# Nanobody substitutions against a DM13 domain-containing protein

The target is a DM13 domain-containing protein from Micrococcaceae.

Target sequence: MSATMQGTFQSLADATTGTATLEVNESGAVLQLEDMSTGPGKDLRVMLSPGTLAARAGGELEVSSTKMIEIGPFRAGATQRFVMDSQMWTAMEEPVRSVLIYDYSAKNTRGAAALSDQK

Starting nanobody, numbered sequentially: QVQLVESGGGSVQAGGSLRLSCAASGRTSSISQMAWFRQAPGKERENVAVISFVWGRTYYAESVKGRFTISRDNAKNTVYLQMNSLKPEDTAVYYCAAIADVDFTVFSAQFLDYWGQGTQVTVSS

Predicted complex (target, then binder):
Amino acid sequence: MSATMQGTFQSLADATTGTATLEVNESGAVLQLEDMSTGPGKDLRVMLSPGTLAARAGGELEVSSTKMIEIGPFRAGATQRFVMDSQMWTAMEEPVRSVLIYDYSAKNTRGAAALSDQK
Amino acid sequence: QVQLVESGGGSVQAGGSLRLSCAASGRTSSISQMAWFRQAPGKERENVAVISFVWGRTYYAESVKGRFTISRDNAKNTVYLQMNSLKPEDTAVYYCAAIADVDFTVFSAQFLDYWGQGTQVTVSS
């Protein structure tokens, strides 16, 4: 069985734009990031998370979970692809609900894309 | 503070086996994951295997899948790397590493806060 999920990045700790498409099949998963932009940084990582984007009382967005798993370094630009084999994909024990751009140096999430089923 | 001490390294002929141990001491209840990394001369340190204590999952680098097994002895705060069917390309210094007080899993060496001194593994053809 295969499934496709997509999302658009929302800014959190820093201005972040772009789109994410996650395709899941029997062999694992492929994450594709397109048209990505965020502020400069050397230690930016692409993470998967079971968290969703939720508004706080003040209306600011945050990721609803601190759980995440690193899948690779982030690079701004046109297209990046991250291939996850079945072992890596099943290492997540909860459904993947978001893609995060994590700033290791600042220890915060610059932006996140909530994933939803493609219809 | 967490301290890590590796043991079990040595020399073996190709096709042989070795079992590495990593004993953790100090604030061991705060450890979120432990991992094995290796570094061959002239190469970057690379992840070999991960065991996550917050997720209960293991991960292996593609080059070692089916040959290496990471495991944990909860009673002794010790993580093992069973290395079977060893090849000359497995020759490296093997490091135990850990991160504590986090709720996520990482694979890149720069994210790990605690490191052992390393143990040499040499596989001759």

All structures and binding changes described here are computational predictions, not experimental observations.

## 1. Gln33Glu and Trp55Phe

The binder's Gln33, in CDR1, has no stable target contact, while Trp55, in CDR2, rests against target Lys67, Met68 and Met92. Substituting both is predicted to boost binding greatly, and the variant becomes the working design. Phe55 keeps the same partners and Glu33 acquires none. Elsewhere, binder Tyr59 gains a hydrogen bond to the target's Ala91 backbone, and CDR3 adds packing. Neither substitution can be credited alone.

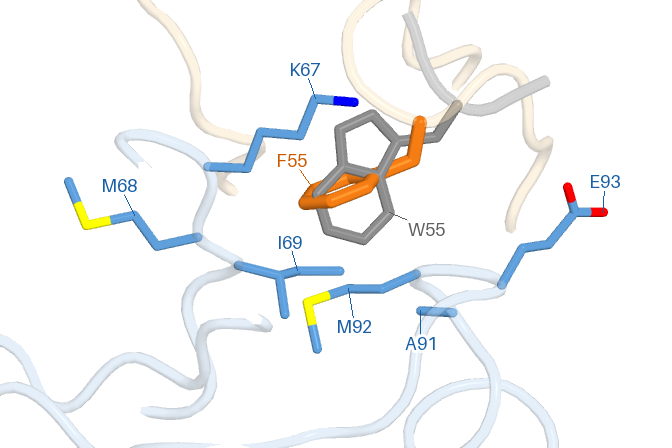
Trp55Phe beside target Lys67, Met68 and Met92, with the old side chain gray, the new one orange and target residues blue. In every panel, a dashed line is a polar contact in that particular model; only those that persist from model to model count as bonds in the text.

## 2. Tyr59Phe and Phe107Glu

Binder Tyr59 (CDR2) contacts target Ile69, Gln87 and Ala91, while Phe107 (CDR3) contacts Ile69 and Met88 and hydrogen-bonds to Glu70 through the backbone. The variant is expected to be a much weaker binder. No reliable pose emerges. Placing a carboxylate among nonpolar groups near Glu70 may be costly, although the lost tyrosine hydroxyl could contribute.

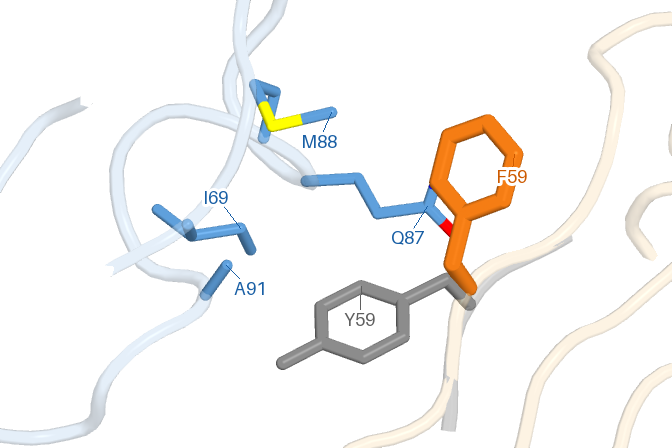
Tyr59Phe, overlaid on the earlier design's pose, with target Ile69, Gln87, Met88 and Ala91.

## 3. Phe111Thr

In CDR3, Phe111 lies against target Arg45, Glu70 and Tyr104, with a backbone hydrogen bond to the last. Threonine here is predicted to diminish binding sharply. It retains only the packing on Tyr104, and CDR2 also loses contacts. The small, polar side chain probably cannot span this surface.

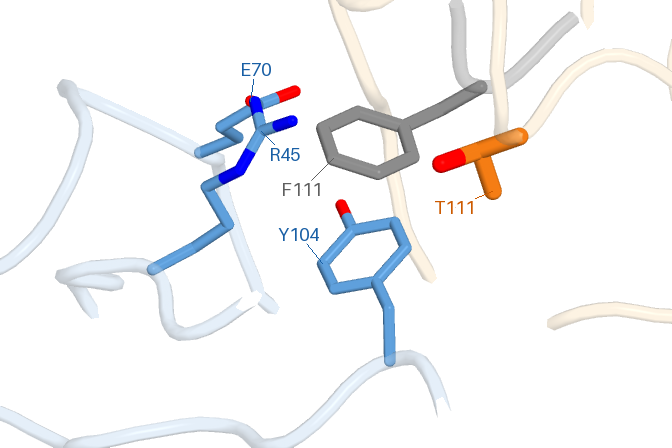
Phe111Thr with target Arg45, Glu70 and Tyr104.

## 4. Phe111Leu

The same phenylalanine, touching target Arg45, Glu70 and Tyr104, now becomes leucine. This variant is expected to be a stronger binder and is carried forward. Leu111 preserves packing on Arg45 and Tyr104 and the backbone hydrogen bond. Nonpolar reach therefore seems to matter more than aromaticity, though the contacts do not explain the advantage over phenylalanine.

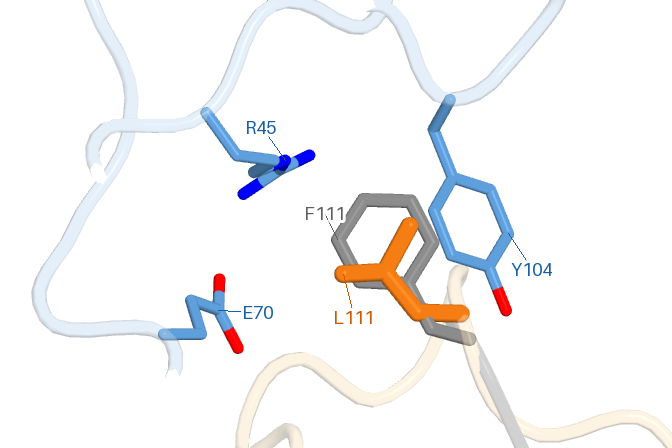
Phe111Leu with target Arg45, Glu70 and Tyr104.

## 5. Arg57Tyr and Tyr59Met

In CDR2, Arg57 hydrogen-bonds to the backbone of target Thr90, and Tyr59 sits against Ile69, Gln87 and Ala91. Together the substitutions are predicted to diminish binding severely. The variant has no dependable pose. Losing a positive charge near target Glu93, a ring against the target's helix, or both may be responsible.

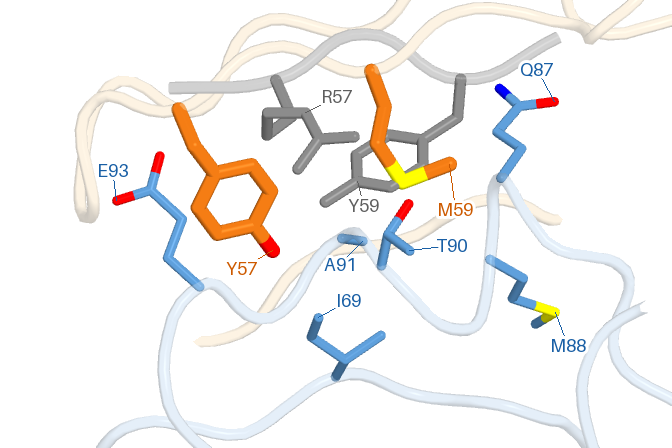
Arg57Tyr and Tyr59Met with target Ile69, Gln87, Thr90, Ala91 and Glu93.

## 6. Phe55Trp and Thr105Met

Binder Phe55 touches target Lys67, Met68 and Met92. Thr105, in CDR3, pairs backbone to backbone with target Met68 and Glu70 and leans on Ile69. The pair is predicted to boost binding, giving a new working design. Met105 keeps threonine's contacts, the restored Trp55 additionally reaches Ile69 and Ala91, and binder Arg57 forms a salt bridge with target Glu93. Broader nonpolar coverage plausibly helps, but the two effects are not separated.

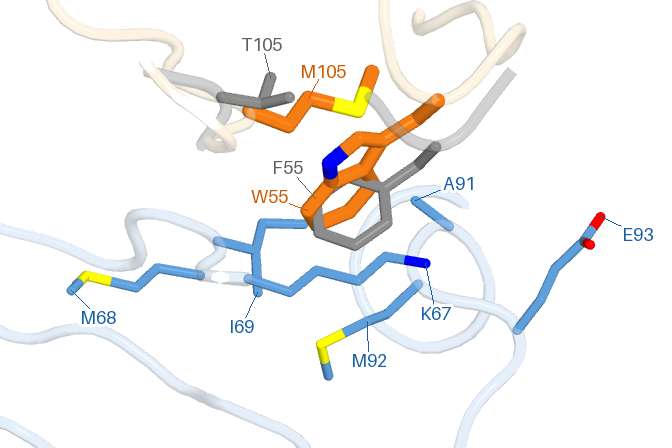
Phe55Trp and Thr105Met with target Lys67, Met68, Ile69, Ala91 and Met92.

## 7. Gln110Glu

Gln110, in CDR3, only grazes target Arg45. With glutamate, the nanobody is expected to be a far weaker binder. Glu110 packs against Arg45 and forms a salt bridge, but binder Asp103 loses its backbone hydrogen bond to target Met68. The ion pair may not repay the cost of desolvating the charges or shifting the loop.

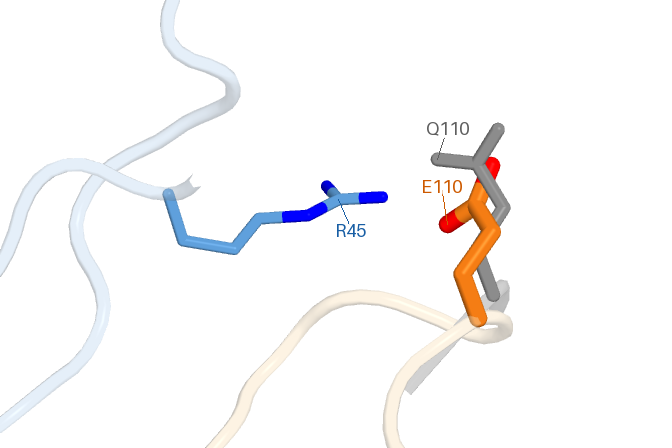
Gln110Glu with target Arg45.

## 8. Gly56Asp and Gln110Glu

Gly56, in CDR2, makes no lasting target contact, and Gln110 lies at the edge of target Arg45. This combination is predicted to diminish binding substantially. Asp56 finds no partner, while the Arg45 salt bridge again appears and binder Asp103 again loses its backbone bond. Glu110 is the likely cause, given its effect alone.

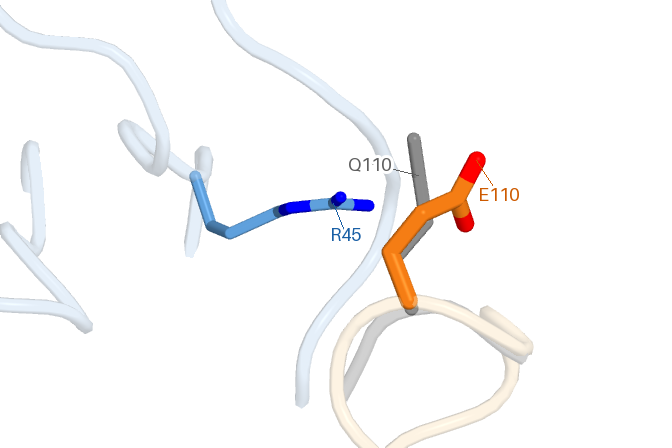
Gln110Glu with target Arg45.

## 9. Met105Ile

Binder Met105 contacts target Ile69 and shares backbone hydrogen bonds with Met68 and Glu70. The isoleucine variant is expected to be a much weaker binder. Those contacts persist, although binder Lys65 and Val106 lose packing on target Gln87 and Glu70, respectively. A subtle repositioning is possible, but the contacts leave the size of the loss unexplained.

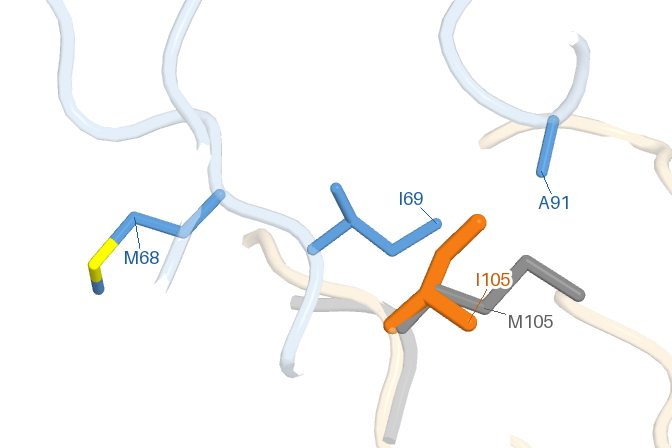
Met105Ile with target Met68, Ile69 and Ala91.

## 10. Trp55Tyr and Tyr59Leu

Binder Trp55 covers target Lys67, Met68, Ile69, Ala91 and Met92, while Tyr59 touches Gln87 and Met88. Changing both is predicted to diminish binding markedly. Tyr55 hydrogen-bonds to the Met68 backbone but packs only against Lys67 and Met92, and Leu59 retains only Gln87. Binder Arg57 loses its salt bridge and Asp103 its contacts. New polar interactions apparently fail to offset these losses.

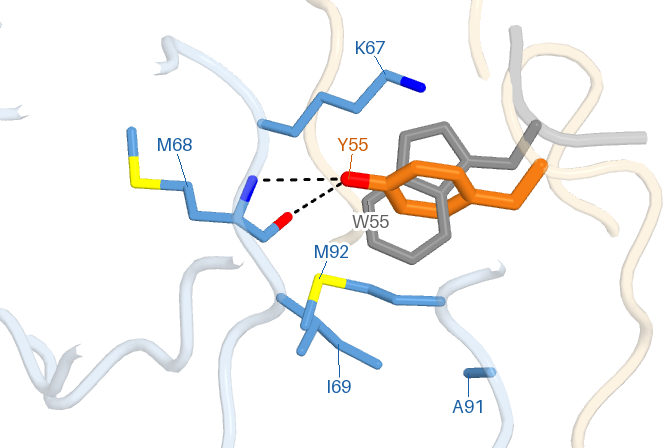
Trp55Tyr with target Lys67, Met68, Ile69, Ala91 and Met92.

## 11. Gln110Glu and Leu112Tyr

In CDR3, Gln110 brushes target Arg45 and Leu112 has no persistent target contact. A far weaker binder is expected from this pair. Tyr112 gains no partner, Glu110 again pairs with Arg45, and binder Asp113 loses its hydrogen bond to target Tyr104. Tyrosine evidently does not rescue the glutamate.

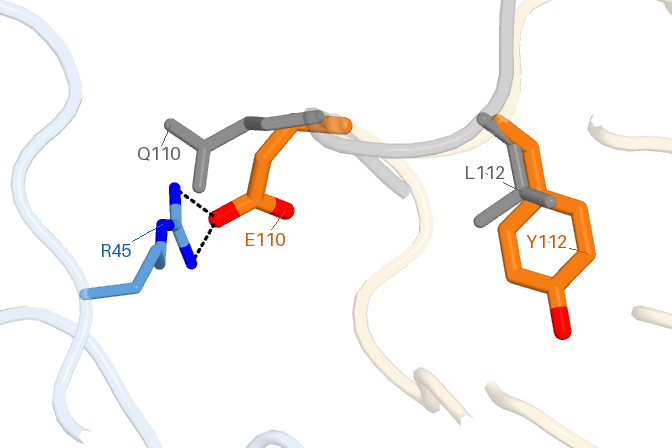
Gln110Glu and Leu112Tyr with target Arg45.

## 12. Phe107Trp

Binder Phe107 nestles against target Ile69 and Met88 and makes a backbone hydrogen bond to Glu70. Enlarging the ring is predicted to diminish binding greatly. Trp107 keeps these interactions and adds packing on Glu70, so lost contacts are not the explanation. The indole may be too bulky for the site.

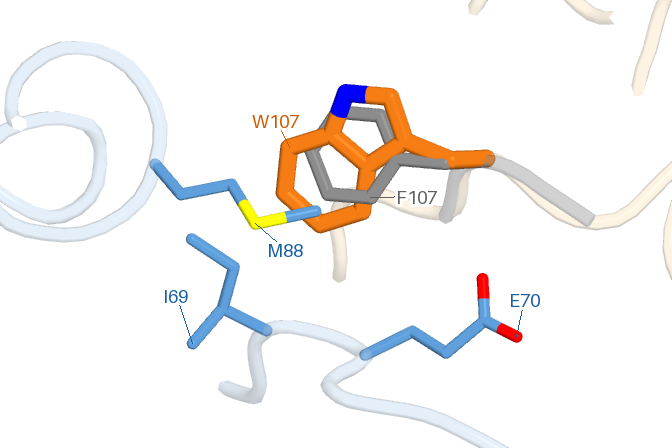
Phe107Trp with target Ile69, Glu70 and Met88.

## 13. Phe104Glu

The binder's Phe104, in CDR3, lies on target Met47, Met68 and Tyr102. The glutamate variant is expected to be a weaker binder. Glu104 keeps Met68 and both touches and hydrogen-bonds to target Tyr104, which loses its hydrogen bonds with binder Leu111 and Asp113. Contact with Met47 and Tyr102 disappears, suggesting that this greasy patch prefers a nonpolar ring.

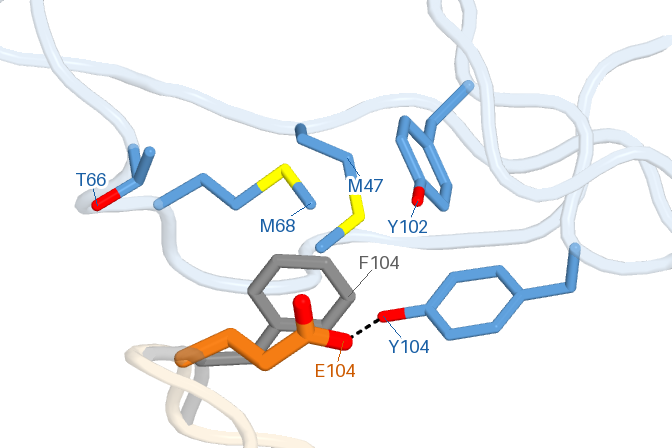
Phe104Glu with target Met47, Met68, Tyr102 and Tyr104.

## 14. Tyr59Phe

Binder Tyr59 rests on target Gln87 and Met88. Removing its hydroxyl is predicted to diminish binding. Phe59 keeps both partners, but the framework's Lys65 no longer touches target Gln87. The hydroxyl may suit this partly polar edge, although it makes no hydrogen bond to the target in the working design.

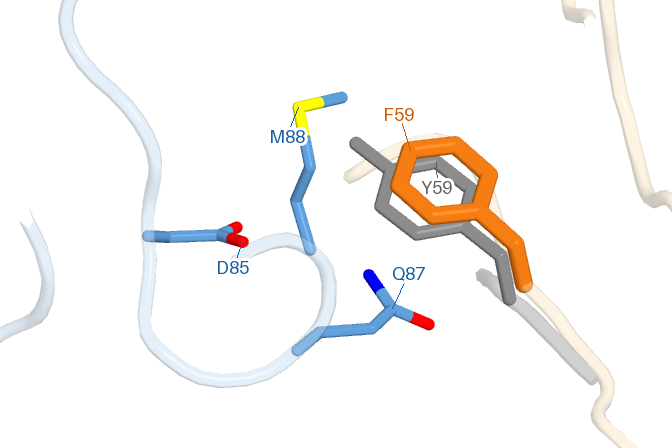
Tyr59Phe with target Asp85, Gln87 and Met88.

## 15. Ser108Ala

Ser108, in CDR3, hydrogen-bonds to target Glu70 through both backbone and side chain. Alanine is expected to make the nanobody a much weaker binder. Only the backbone bond survives. With no other contact changing, the hydroxyl appears to be an important partner for the Glu70 carboxylate.

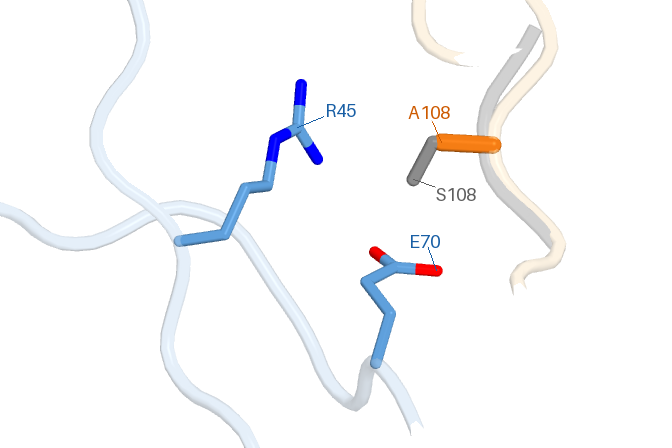
Ser108Ala with target Arg45 and Glu70.

## 16. Gly56Asp

Binder Gly56 has no consistent contact with the target. Aspartate alone is predicted to leave binding essentially unchanged, and the working design keeps glycine. Asp56 also makes no contact, which supports attributing the loss in variant 8 to Glu110.

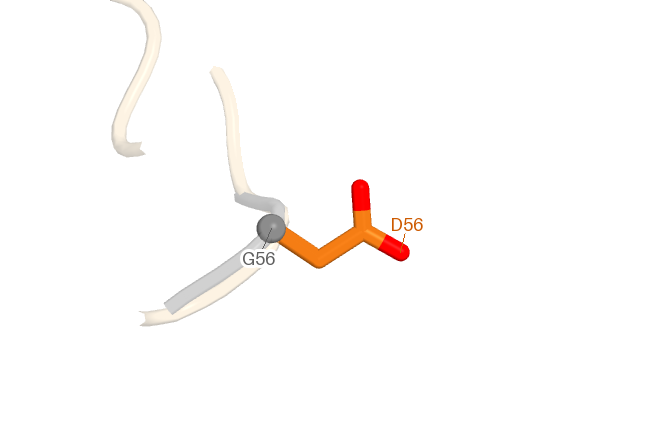
Gly56Asp, with no target residue near enough to be drawn.

## 17. Arg57Lys and Asp103Gln

Binder Arg57 touches target Ala91 and forms a salt bridge with Glu93. Asp103, in CDR3, contacts target Lys67 and bonds backbone to backbone with Met68. These substitutions are predicted to diminish binding sharply. Lys57 preserves arginine's interactions, whereas Gln103 has no stable contact. This hints that position 103 is responsible, perhaps through the lost negative charge near Lys67, but neither substitution is tested alone.

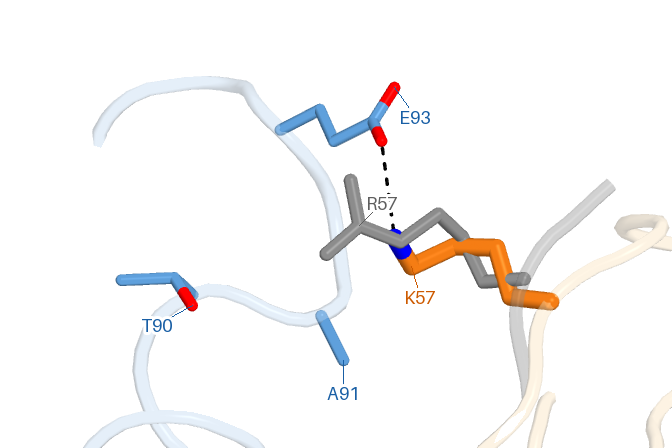
Arg57Lys with target Thr90, Ala91 and Glu93.

## Final design and target preferences

The best design is variant 6, which differs from the start by Gln33Glu, Thr105Met and Phe111Leu. It has a confidently modelled interface and is expected to be a much stronger binder than the starting nanobody.

Final sequence: QVQLVESGGGSVQAGGSLRLSCAASGRTSSISEMAWFRQAPGKERENVAVISFVWGRTYYAESVKGRFTISRDNAKNTVYLQMNSLKPEDTAVYYCAAIADVDFMVFSAQLLDYWGQGTQVTVSS

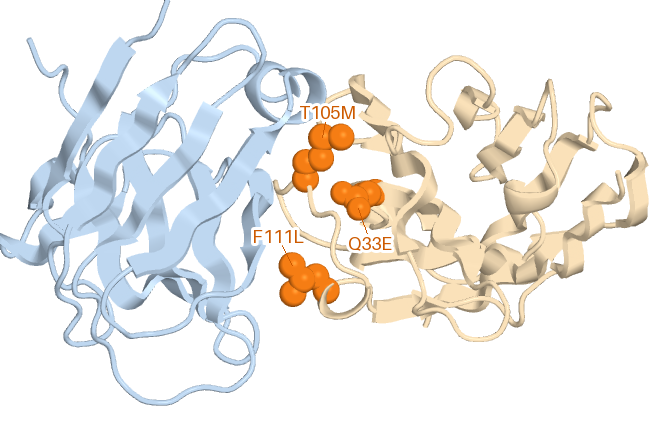
The final complex, with the target pale blue, the binder pale orange and side chains that differ from the start as orange spheres.

The predictions favor a CDR3 whose backbone, at positions 103 and 105, pairs with the target's Met68–Glu70 strand. Around it, they favor a nonpolar ring at 104 over target Met47, Met68 and Tyr102, methionine over isoleucine at 105, and phenylalanine at 107 against Ile69 and Met88. Position 108 is best served by a hydroxyl for target Glu70, and 111 by leucine against Arg45 and Tyr104.

In CDR2, the favored designs carry tryptophan or phenylalanine at 55 beside target Met68 and Met92, a positive charge at 57 near Glu93, and tyrosine at 59 against Gln87 and Met88. The evidence for 55, 57 and Asp103 comes only from paired substitutions.

The predictions argue against glutamate at binder position 104, tryptophan at 107, alanine at 108 and threonine at 111. They also consistently disfavor glutamate at 110, despite its salt bridge with target Arg45.